Biochemist: A methionine lies exposed on one helix of our target, a DUF4178 domain-containing protein from an unclassified Exiguobacterium, and a 70-residue minibinder is modelled against it.

The target sequence is: MLTYRPSAGPCLEPQPLLNATLKLIPRDGYVTEMTIRFFEDGTVSRTTAFRHAESRDPWTLPKTKHERFDSEEGMILYQRLLSLNTPTWKKYYRHYDQIMDGTEWNLTIENQQGGRCEYGGDMIFPPEWNETRTLFGLEPLPSNYEYILSD

The starting binder is: QDPRRRAEERAERLLRLAESLLARLEESESGREKMSESQRRMLRRYAEILYRKAMAISGASRAEARRAAQ

Predicted structure:
């Protein structure tokens, strides 16, 4: 399928200084992919894409949501990203003897110089998971959801 | 509230935020907070952006005050 959205060349659209992408992949339901992009002028964009994991129907195109943030909001968002302290995270969160998988997740952080960090998990999450969820525009998980947080 | 006073309050808040980012950068340079050079560059960039925005707000407010005084 040819996309109607024109692809502006790299020299026509600003490249972000930093982007972070969170992908949530449930066993059933919608795959959610959220990308936060930090630009040179301090503004931020957050794009959310939802698609049903099992759909091959052409009518079931990914829904997308676009949000823009000014530089003050961008500064707040960037400081929240820093506060996750992702360099201390494990590269992958799972329990080897789990029989049933639920939600897989992947977080990728990429800068303009090609530096890239990737983290992921399967039903087990870093302690900063609710801060991560809200940074990307999701509701926090309820406090009684203790078995999903890494010990 | 006086629009000029609100603009000045906003500019002052932006300056305080910029100064707080610079203080955090100083703590990183002393080794008390781990930050990569890339992360320090981004915080310094935000501090510069906020400072320039505050100065622009203050400049516009002073220009408006001069016109009103005629």
């Amino acid at each position: 399928m040819l996309t109607y959205r024109p692809s502006a060349g790299p020299c026509l659209e600003p490249q972000p200084l930093l982007n972070a992408t969170l992908k949530l992949i449930p066993r059933d339901g919608y795959v959610t992919e959220m990308t936060i992009r930090f630009f040179e002028d301090g503004t931020v964009s957050r794009t959310t894409a939802f698609r049903h994991a099992e759909s091959r129907d052409p009518w079931t195109l990914p829904k997308t949501k676009h949000e823009r943030f000014d530089s003050e909001e961008g500064m707040i968002l960037y400081q929240r990203l820093l506060s996750l302290n992702t360099p201390t995270w494990k590269k992958y969160y799972r329990h080897y003897d789990q029989i049933m998988d639920g939600t897989e997740w992947n977080l990728t952080i990429e800068n303009q110089q090609g530096g890239r960090c990737e983290y992921g998990g399967d039903m087990i999450f870093p302690p900063e998971w609710n801060e991560t969820r809200t940074l990307f525009g999701l509701e926090p998980l309820p406090s009684n959801y203790e078995y999903i947080l890494s010990d | 509230q006086d629009p000029r006073r609100r603009a000045e309050e906003r500019a002052e808040r932006l300056l305080r935020l910029a100064e707080s980012l610079l203080a955090r950068l100083e703590e990183s340079e002393s080794g008390r907070e781990k930050m990569s050079e890339s992360q320090r560059r981004m915080l310094r960039r935000y501090a510069e952006i906020l400072y320039r925005k505050a100065m622009a707000i203050s400049g516009a407010s002073r220009a408006e005050a001069r016109r009103a005084a005629q």

How do they meet?

Structural biologist: Two binder helices cover that residue, Met75, and its target neighbours Glu72, Tyr78, Gln79 and Leu82. The binder's Arg10, Arg13 and Lys53 form salt bridges with Glu72. All structures and outcomes here are predictions from a model, with no experimental test behind them.

Biochemist: With the start as the current lead, what do the binder edits L17F, R45F and L50I do?

Structural biologist: Predicted affinity is much lower. The pose shifts, and although Phe17 adds packing on the target's Glu72, Ile50 leaves Met75 and only grazes Ser71. Phe45 still rests on the target's Glu40 but cannot make arginine's salt bridge or hydrogen bond.

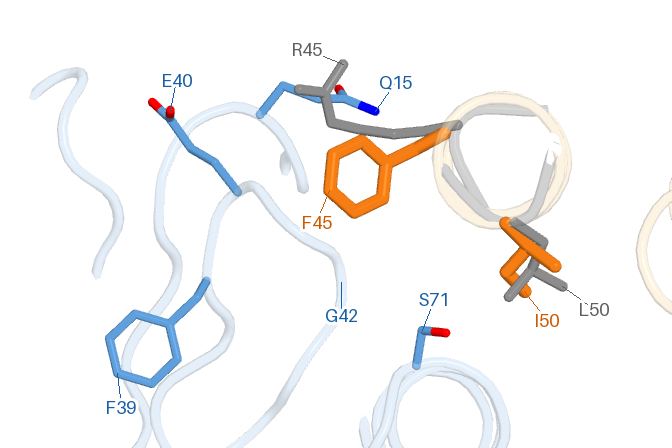
R45F and L50I near Glu40, Gly42 and Ser71, with the old binder overlaid on the new pose, old side chains gray, new ones orange and target residues blue. Each close-up shows one of several predicted models, with close polar atoms joined by dashes; some don't hold up in repeat predictions, and the text doesn't count them.

Biochemist: What about Q39L, R45K and K53R?

Structural biologist: They are expected to hurt badly. These second-helix positions originally touch the target's Leu82, Glu40 and Glu72, respectively. Both charges are preserved, yet the model finds no reliable placement, so there are no new contacts to explain the loss.

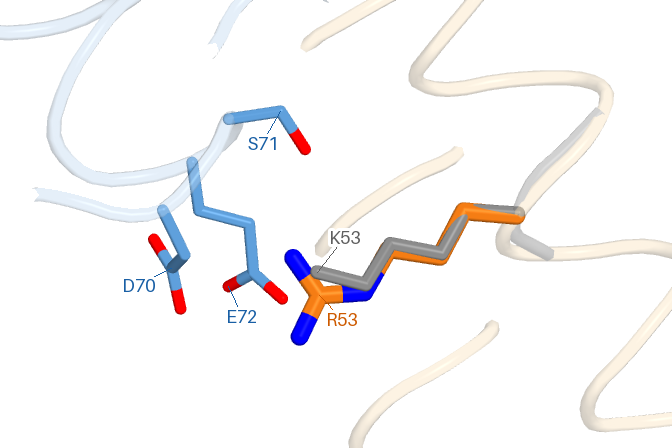
K53R near the target's Asp70, Ser71 and Glu72, overlaid on the earlier pose.

Biochemist: And R24M, M42F and Y46F?

Structural biologist: That variant is far less likely to bind, by the model, and its position is uncertain. Phe42 stiffens a flexible contact with the target's Tyr78. The other edits remove groups that hydrogen-bond to the target: Arg24's guanidinium at Gln79, and Tyr46's hydroxyl at the Gly42 and Gly74 backbone.

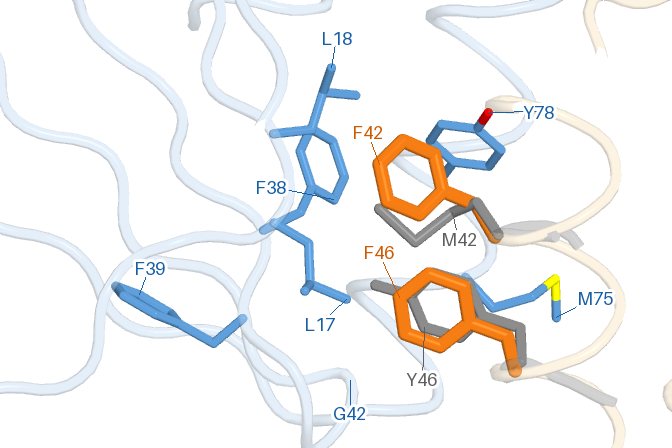
Y46F and M42F near the target's Phe38, Gly42, Met75 and Tyr78, overlaid on the earlier pose.

Biochemist: How do L17M, Y46S and L50R fare?

Structural biologist: They score far below the current lead, with no dependable pose. All three original side chains pack on the target's Met75. Removing a ring and adding a charge there plausibly spoils a hydrophobic patch.

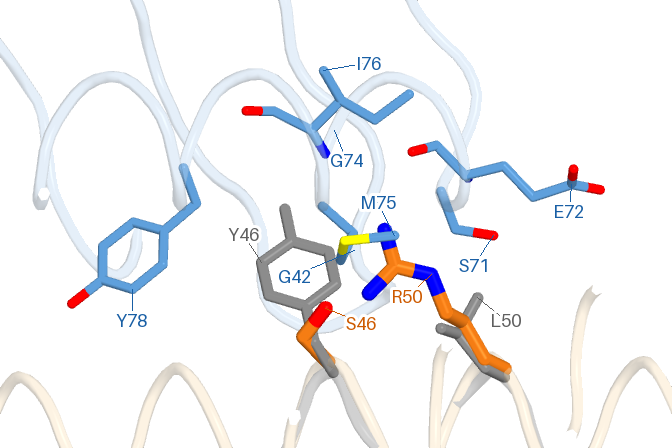
Y46S and L50R near the target's Glu72, Gly74 and Met75, overlaid on the earlier pose.

Biochemist: Suppose we take L14K, L43W and I49Q.

Structural biologist: The modelled interaction gets much weaker, and the docking is unresolved. The binder's Leu43 fits against the target's Tyr78 and Leu82, where tryptophan may be too bulky. The other edits make its nonpolar contacts with Glu72 and Asp41 polar.

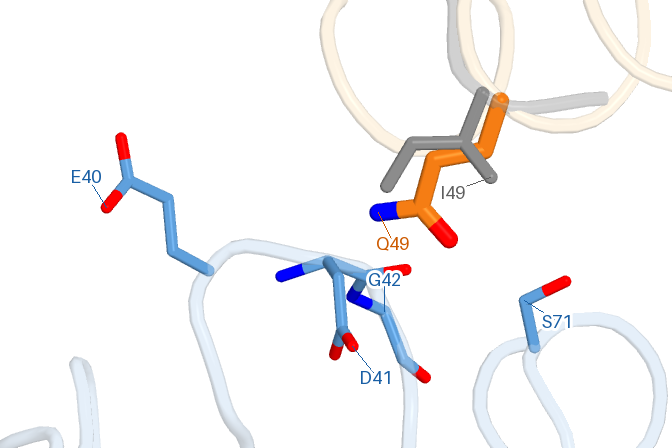
I49Q near the target's Glu40, Asp41 and Gly42, overlaid on the earlier pose.

Biochemist: What follows from R24N, Q39V and I49R?

Structural biologist: Much lower predicted affinity, without a trustworthy pose. Asn24 may be too short to reach the target's Gln79, and Val39 changes the contact with Leu82. Arg49 might seem suited to the target's Asp41, but nearby opposite charges do not guarantee a salt bridge.

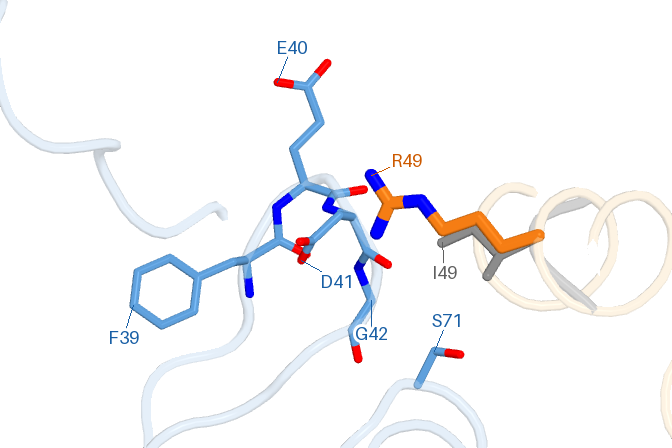
I49R near the target's Glu40, Asp41 and Ser71, overlaid on the earlier pose.

Biochemist: How about R24K, R45L and L50F?

Structural biologist: The variant scores about level with the current lead, which stays. Phe50 keeps leucine's packing on the target's Glu72 and Met75 and adds Ser71. Lys24 only brushes Gln79, and Leu45 touches Glu40 without a salt bridge. Extra packing may offset the lost polar bonds.

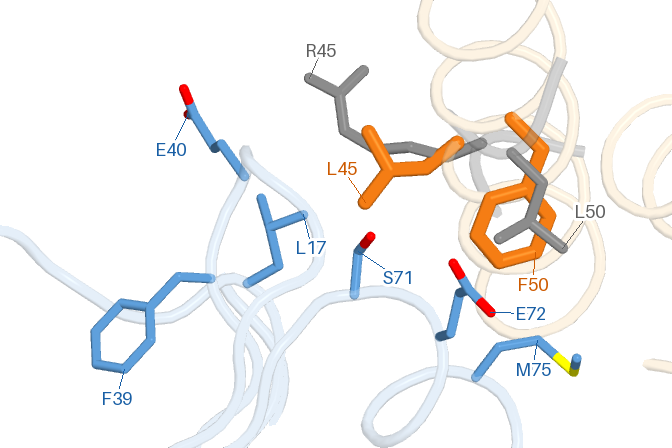
R45L and L50F beside the target's Glu40, Ser71, Glu72 and Met75.

Biochemist: What happens with R13K, M42F and L43T?

Structural biologist: The combination is expected to hurt. Lys13 preserves the salt bridge to the target's Glu72, and Phe42 adds a contact with its Leu18. The smaller Thr43 hydrogen-bonds to Tyr78 but gives up Leu82, and the binder's Arg45 loses its hydrogen bond and packing at Glu40. Those losses may outweigh the gains.

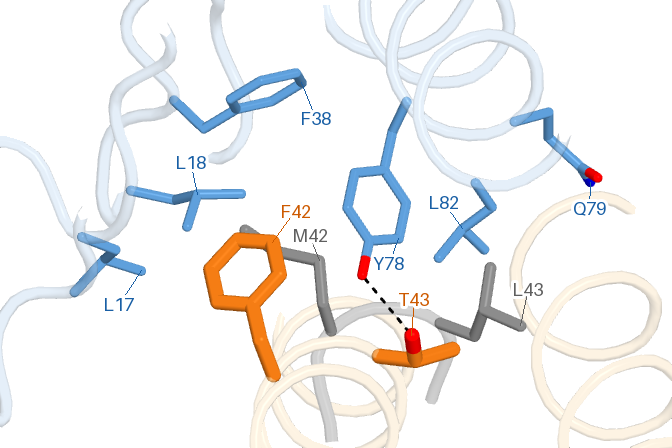
M42F and L43T beside the target's Leu18, Phe38, Tyr78 and Leu82.

Biochemist: And L14H, R24M and K53R?

Structural biologist: Binding is much less likely, by the model, which cannot place this variant with confidence. His14 and Arg53 alter side chains that meet the target's Glu72, while Met24 cannot supply arginine's hydrogen bond to Gln79. Their separate effects are unclear.

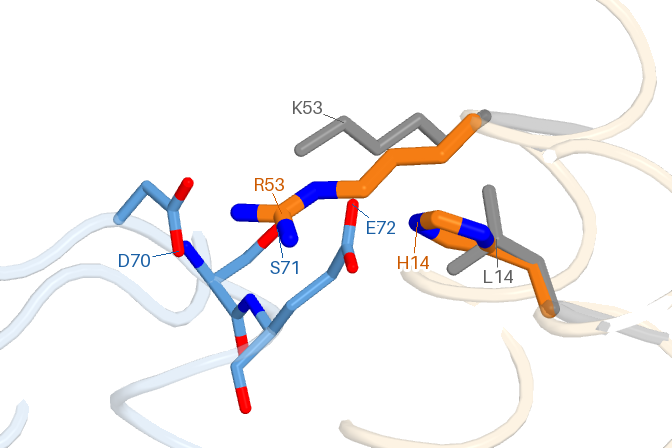
K53R and L14H near the target's Asp70, Ser71 and Glu72, overlaid on the earlier pose.

Biochemist: Where do L14K, S38K and I49D leave us?

Structural biologist: Scoring far below the current lead, with no settled pose. The binder's Ser38 hardly meets the target, but Leu14 and Ile49 pack on Glu72 and Asp41. Both become charged, and Asp49 could be repelled by the target's Glu40 and Asp41.

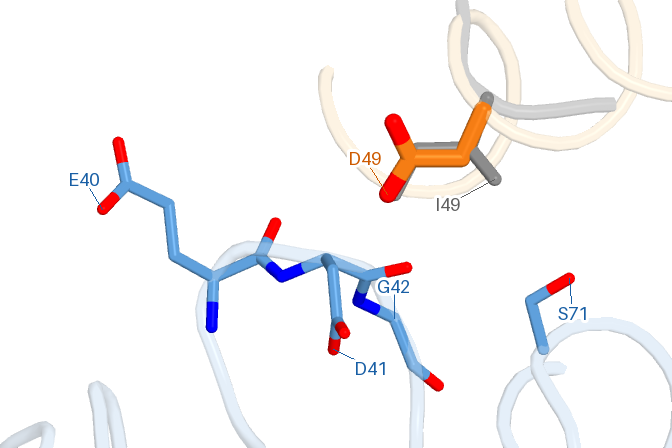
I49D near the target's Glu40, Asp41 and Gly42, overlaid on the earlier pose.

Biochemist: What of R10K, R24L and Y46M?

Structural biologist: Predicted affinity is far lower, and no convincing complex emerges. Lys10 shortens a salt-bridge partner of the target's Glu72, and Leu24 offers Gln79 no side-chain hydrogen bond. Met46 lacks the ring and hydroxyl that tyrosine sets against the target's Gly42 and Gly74.

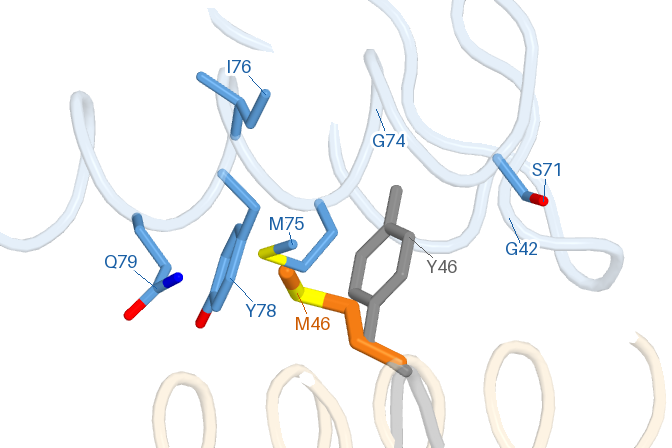
Y46M near the target's Gly42, Gly74, Met75 and Tyr78, overlaid on the earlier pose.

Biochemist: How does the model treat L14I, Y46E and I49A?

Structural biologist: The modelled interaction gets weaker. The binder docks differently: Ile14 meets the target's Met123, Glu46 pairs with Arg133, and Ala49 touches Pro26. These replace contacts around Glu72, Met75 and Asp41, suggesting that the original fit is lost.

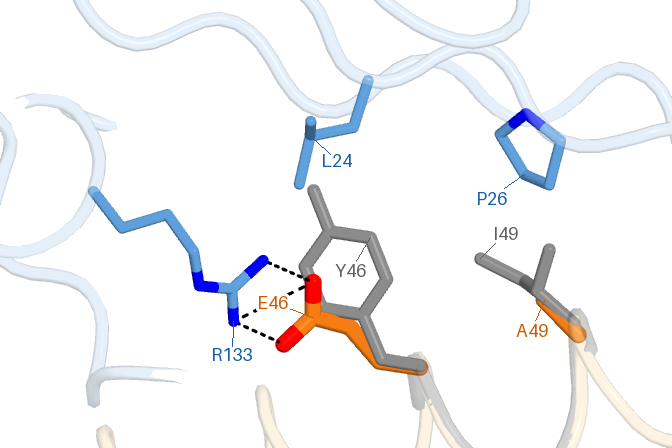
Y46E and I49A near the target's Pro26 and Arg133, with the old binder overlaid on the new pose.

Biochemist: What comes of L21G, E33L and Q39T?

Structural biologist: This variant scores above the current lead and replaces it. Thr39 keeps the contact with the target's Leu82, while Leu33, in the loop, has no consistent partner. Gly21 gives up most of leucine's packing on Met75 and Gln79, but the binder's Leu17 gains Glu72 and Ile76, and its Ser20 hydrogen-bonds to Gln79. Losing bulk may let the first helix settle differently, though no edit is isolated. The binder's Lys53 also loses its salt bridge.

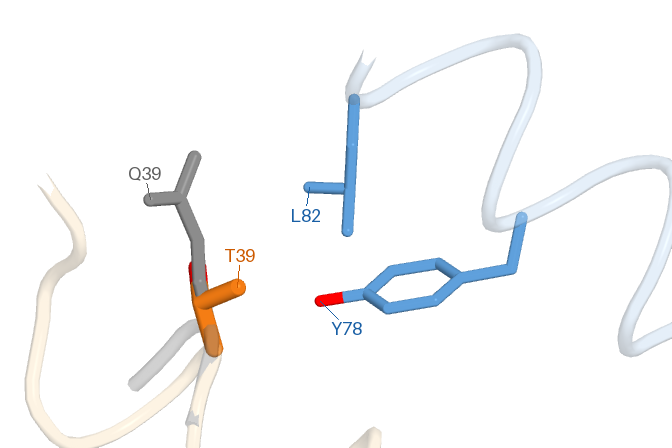
Q39T beside the target's Tyr78 and Leu82.

Biochemist: On that background, what do K34I, M42Y and L50F do?

Structural biologist: Predicted affinity is higher again, making this the current lead. The pose shifts and the loop engages. Where lysine had no stable contact, Ile34 packs on the target's Ala8 and Pro87, and its backbone hydrogen-bonds to Asn85. The binder's Arg32 also bonds to Asn85, and Leu33 rests on Ser83.

Tyr42 keeps the target's Tyr78 and trades its Leu17 for Pro14, Gln15 and Met75. Phe50 keeps Met75 and trades Ser71 for Glu72. The broader nonpolar coverage probably helps, but the edits share the credit.

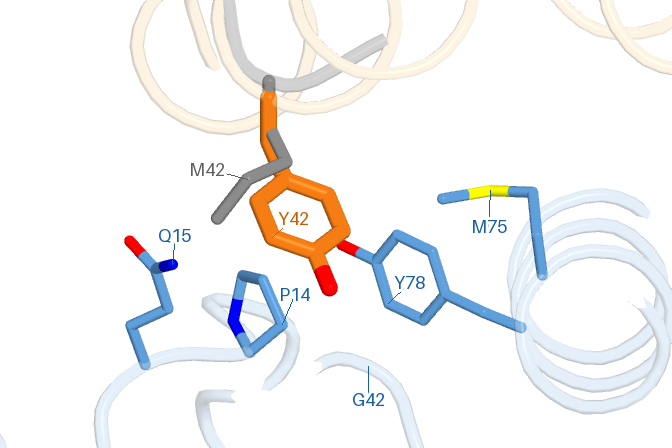
M42Y beside the target's Pro14, Gln15, Met75 and Tyr78, with the old binder overlaid on the new pose.

Biochemist: From there, what about R32F, L33M and Y46E?

Structural biologist: They are expected to hurt considerably. Phe32 retains the backbone bond to the target's Asn85, and Met33 keeps Ser83 while exchanging Asn85 for Leu82. Glu46 still touches Met75, but a charge probably suits that sulfur-containing, nonpolar side chain poorly. The binder's Arg24 also loses its hydrogen bond to Gln79.

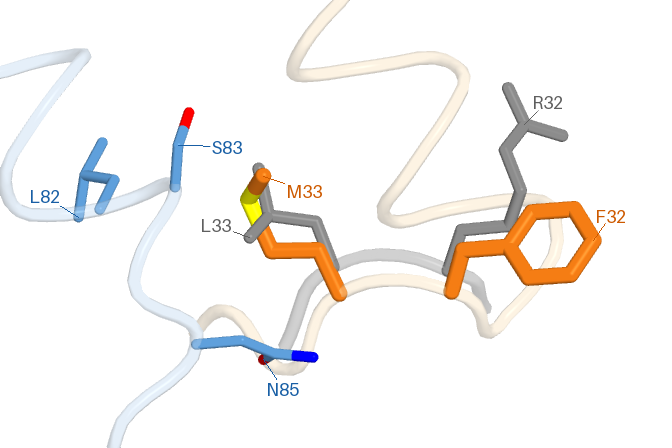
L33M and R32F beside the target's Leu82, Ser83 and Asn85.

Biochemist: And L33V, Y42F and R45L?

Structural biologist: The model makes binding far less likely and gives no firm pose. Val33 shortens the side chain on the target's Ser83 and Asn85, Phe42 drops a hydroxyl from the ring beside Pro14 and Gln15, and Leu45 replaces an arginine that now only skims Gln15. The contacts don't explain so large a loss.

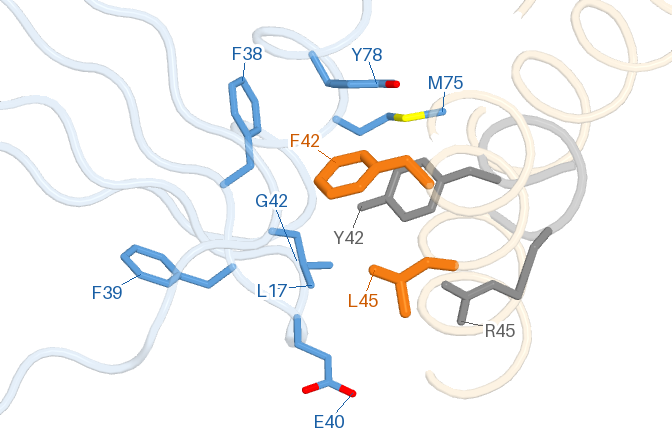
Y42F and R45L beside the target's Phe38, Glu40, Met75 and Tyr78.

Biochemist: What do S20T, L33F and T39V give?

Structural biologist: A much weaker modelled interaction. Thr20 loses serine's hydrogen bond to the target's Gln79, and the binder's Arg24 moves from Gln79 to Leu82 and Ser83. Val39 keeps Leu82 but swaps Tyr78 for Glu13. Phe33 finds no lasting contact and Arg32 releases Asn85, so the loop appears to loosen.

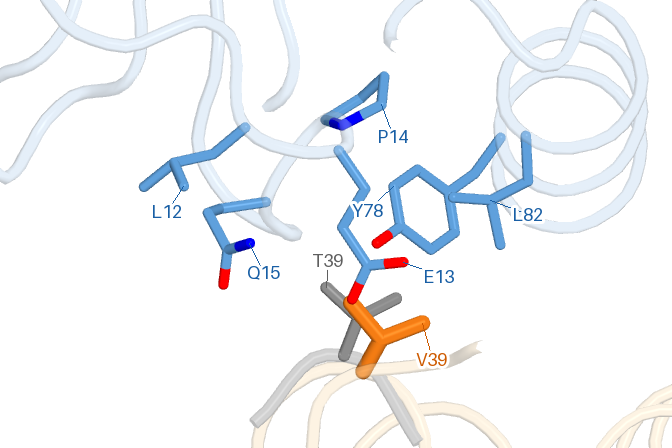
T39V beside the target's Glu13, Tyr78 and Leu82.

Biochemist: How about R32L, I34V and M35F?

Structural biologist: The variant scores far below the current lead. Phe35 packs on the target's Leu82, which methionine scarcely reached, but Leu32 and Val34 lose their hold, including the backbone bonds to Asn85. The binder's Arg24 leaves Gln79 too. Side chains may be what positions the loop's backbone for bonding.

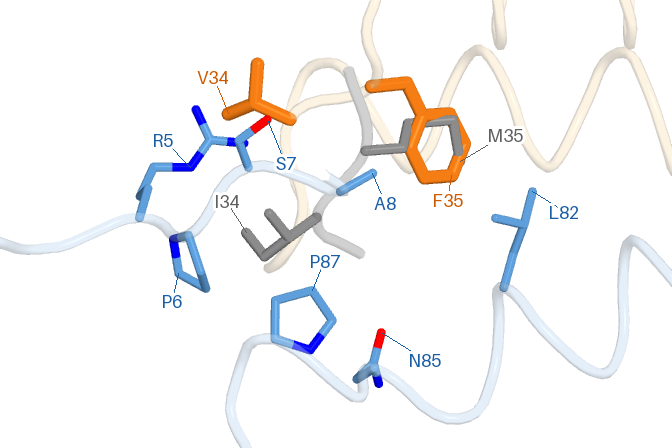
I34V and M35F beside the target's Ala8, Leu82, Asn85 and Pro87.

Biochemist: Which design is best overall?

Structural biologist: The one carrying L21G, E33L, K34I, Q39T, M42Y and L50F. It scores far above the start, with a confidently predicted interface.

Its sequence is: QDPRRRAEERAERLLRLAESGLARLEESESGRLIMSESTRRYLRRYAEIFYRKAMAISGASRAEARRAAQ

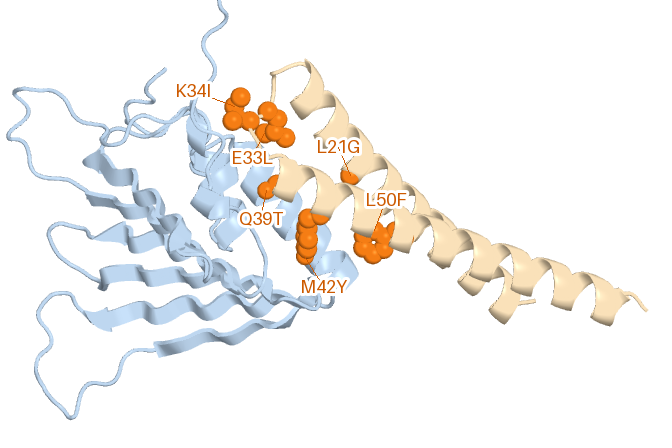
The final complex, with the target pale blue, the binder pale orange and side chains that differ from the start as orange spheres.

Biochemist: So what does this target want from a binder?

Structural biologist: The predictions favor aromatic binder residues at 42, 46 and 50 around the target's Met75, with Thr39 and Leu43 against Tyr78 and Leu82. On the first helix, they favor Arg10 pairing with Glu72, leucines at 14 and 17 packing beside it, and Ser20 and Arg24 hydrogen-bonding to Gln79, with glycine accommodated at 21. In the loop, the binder's Leu33 and Ile34 supply packing while the backbone at 32 and 34 holds the target's Asn85. The binder's Ser36 and Ser38 add hydrogen bonds to Glu13.

The predictions disfavor variants that replace Tyr46, put charge against Met75, substitute polar residues for Leu14 or Ile49, or resize the loop's packing side chains. Since edits always come in groups, these preferences are inferences about combinations.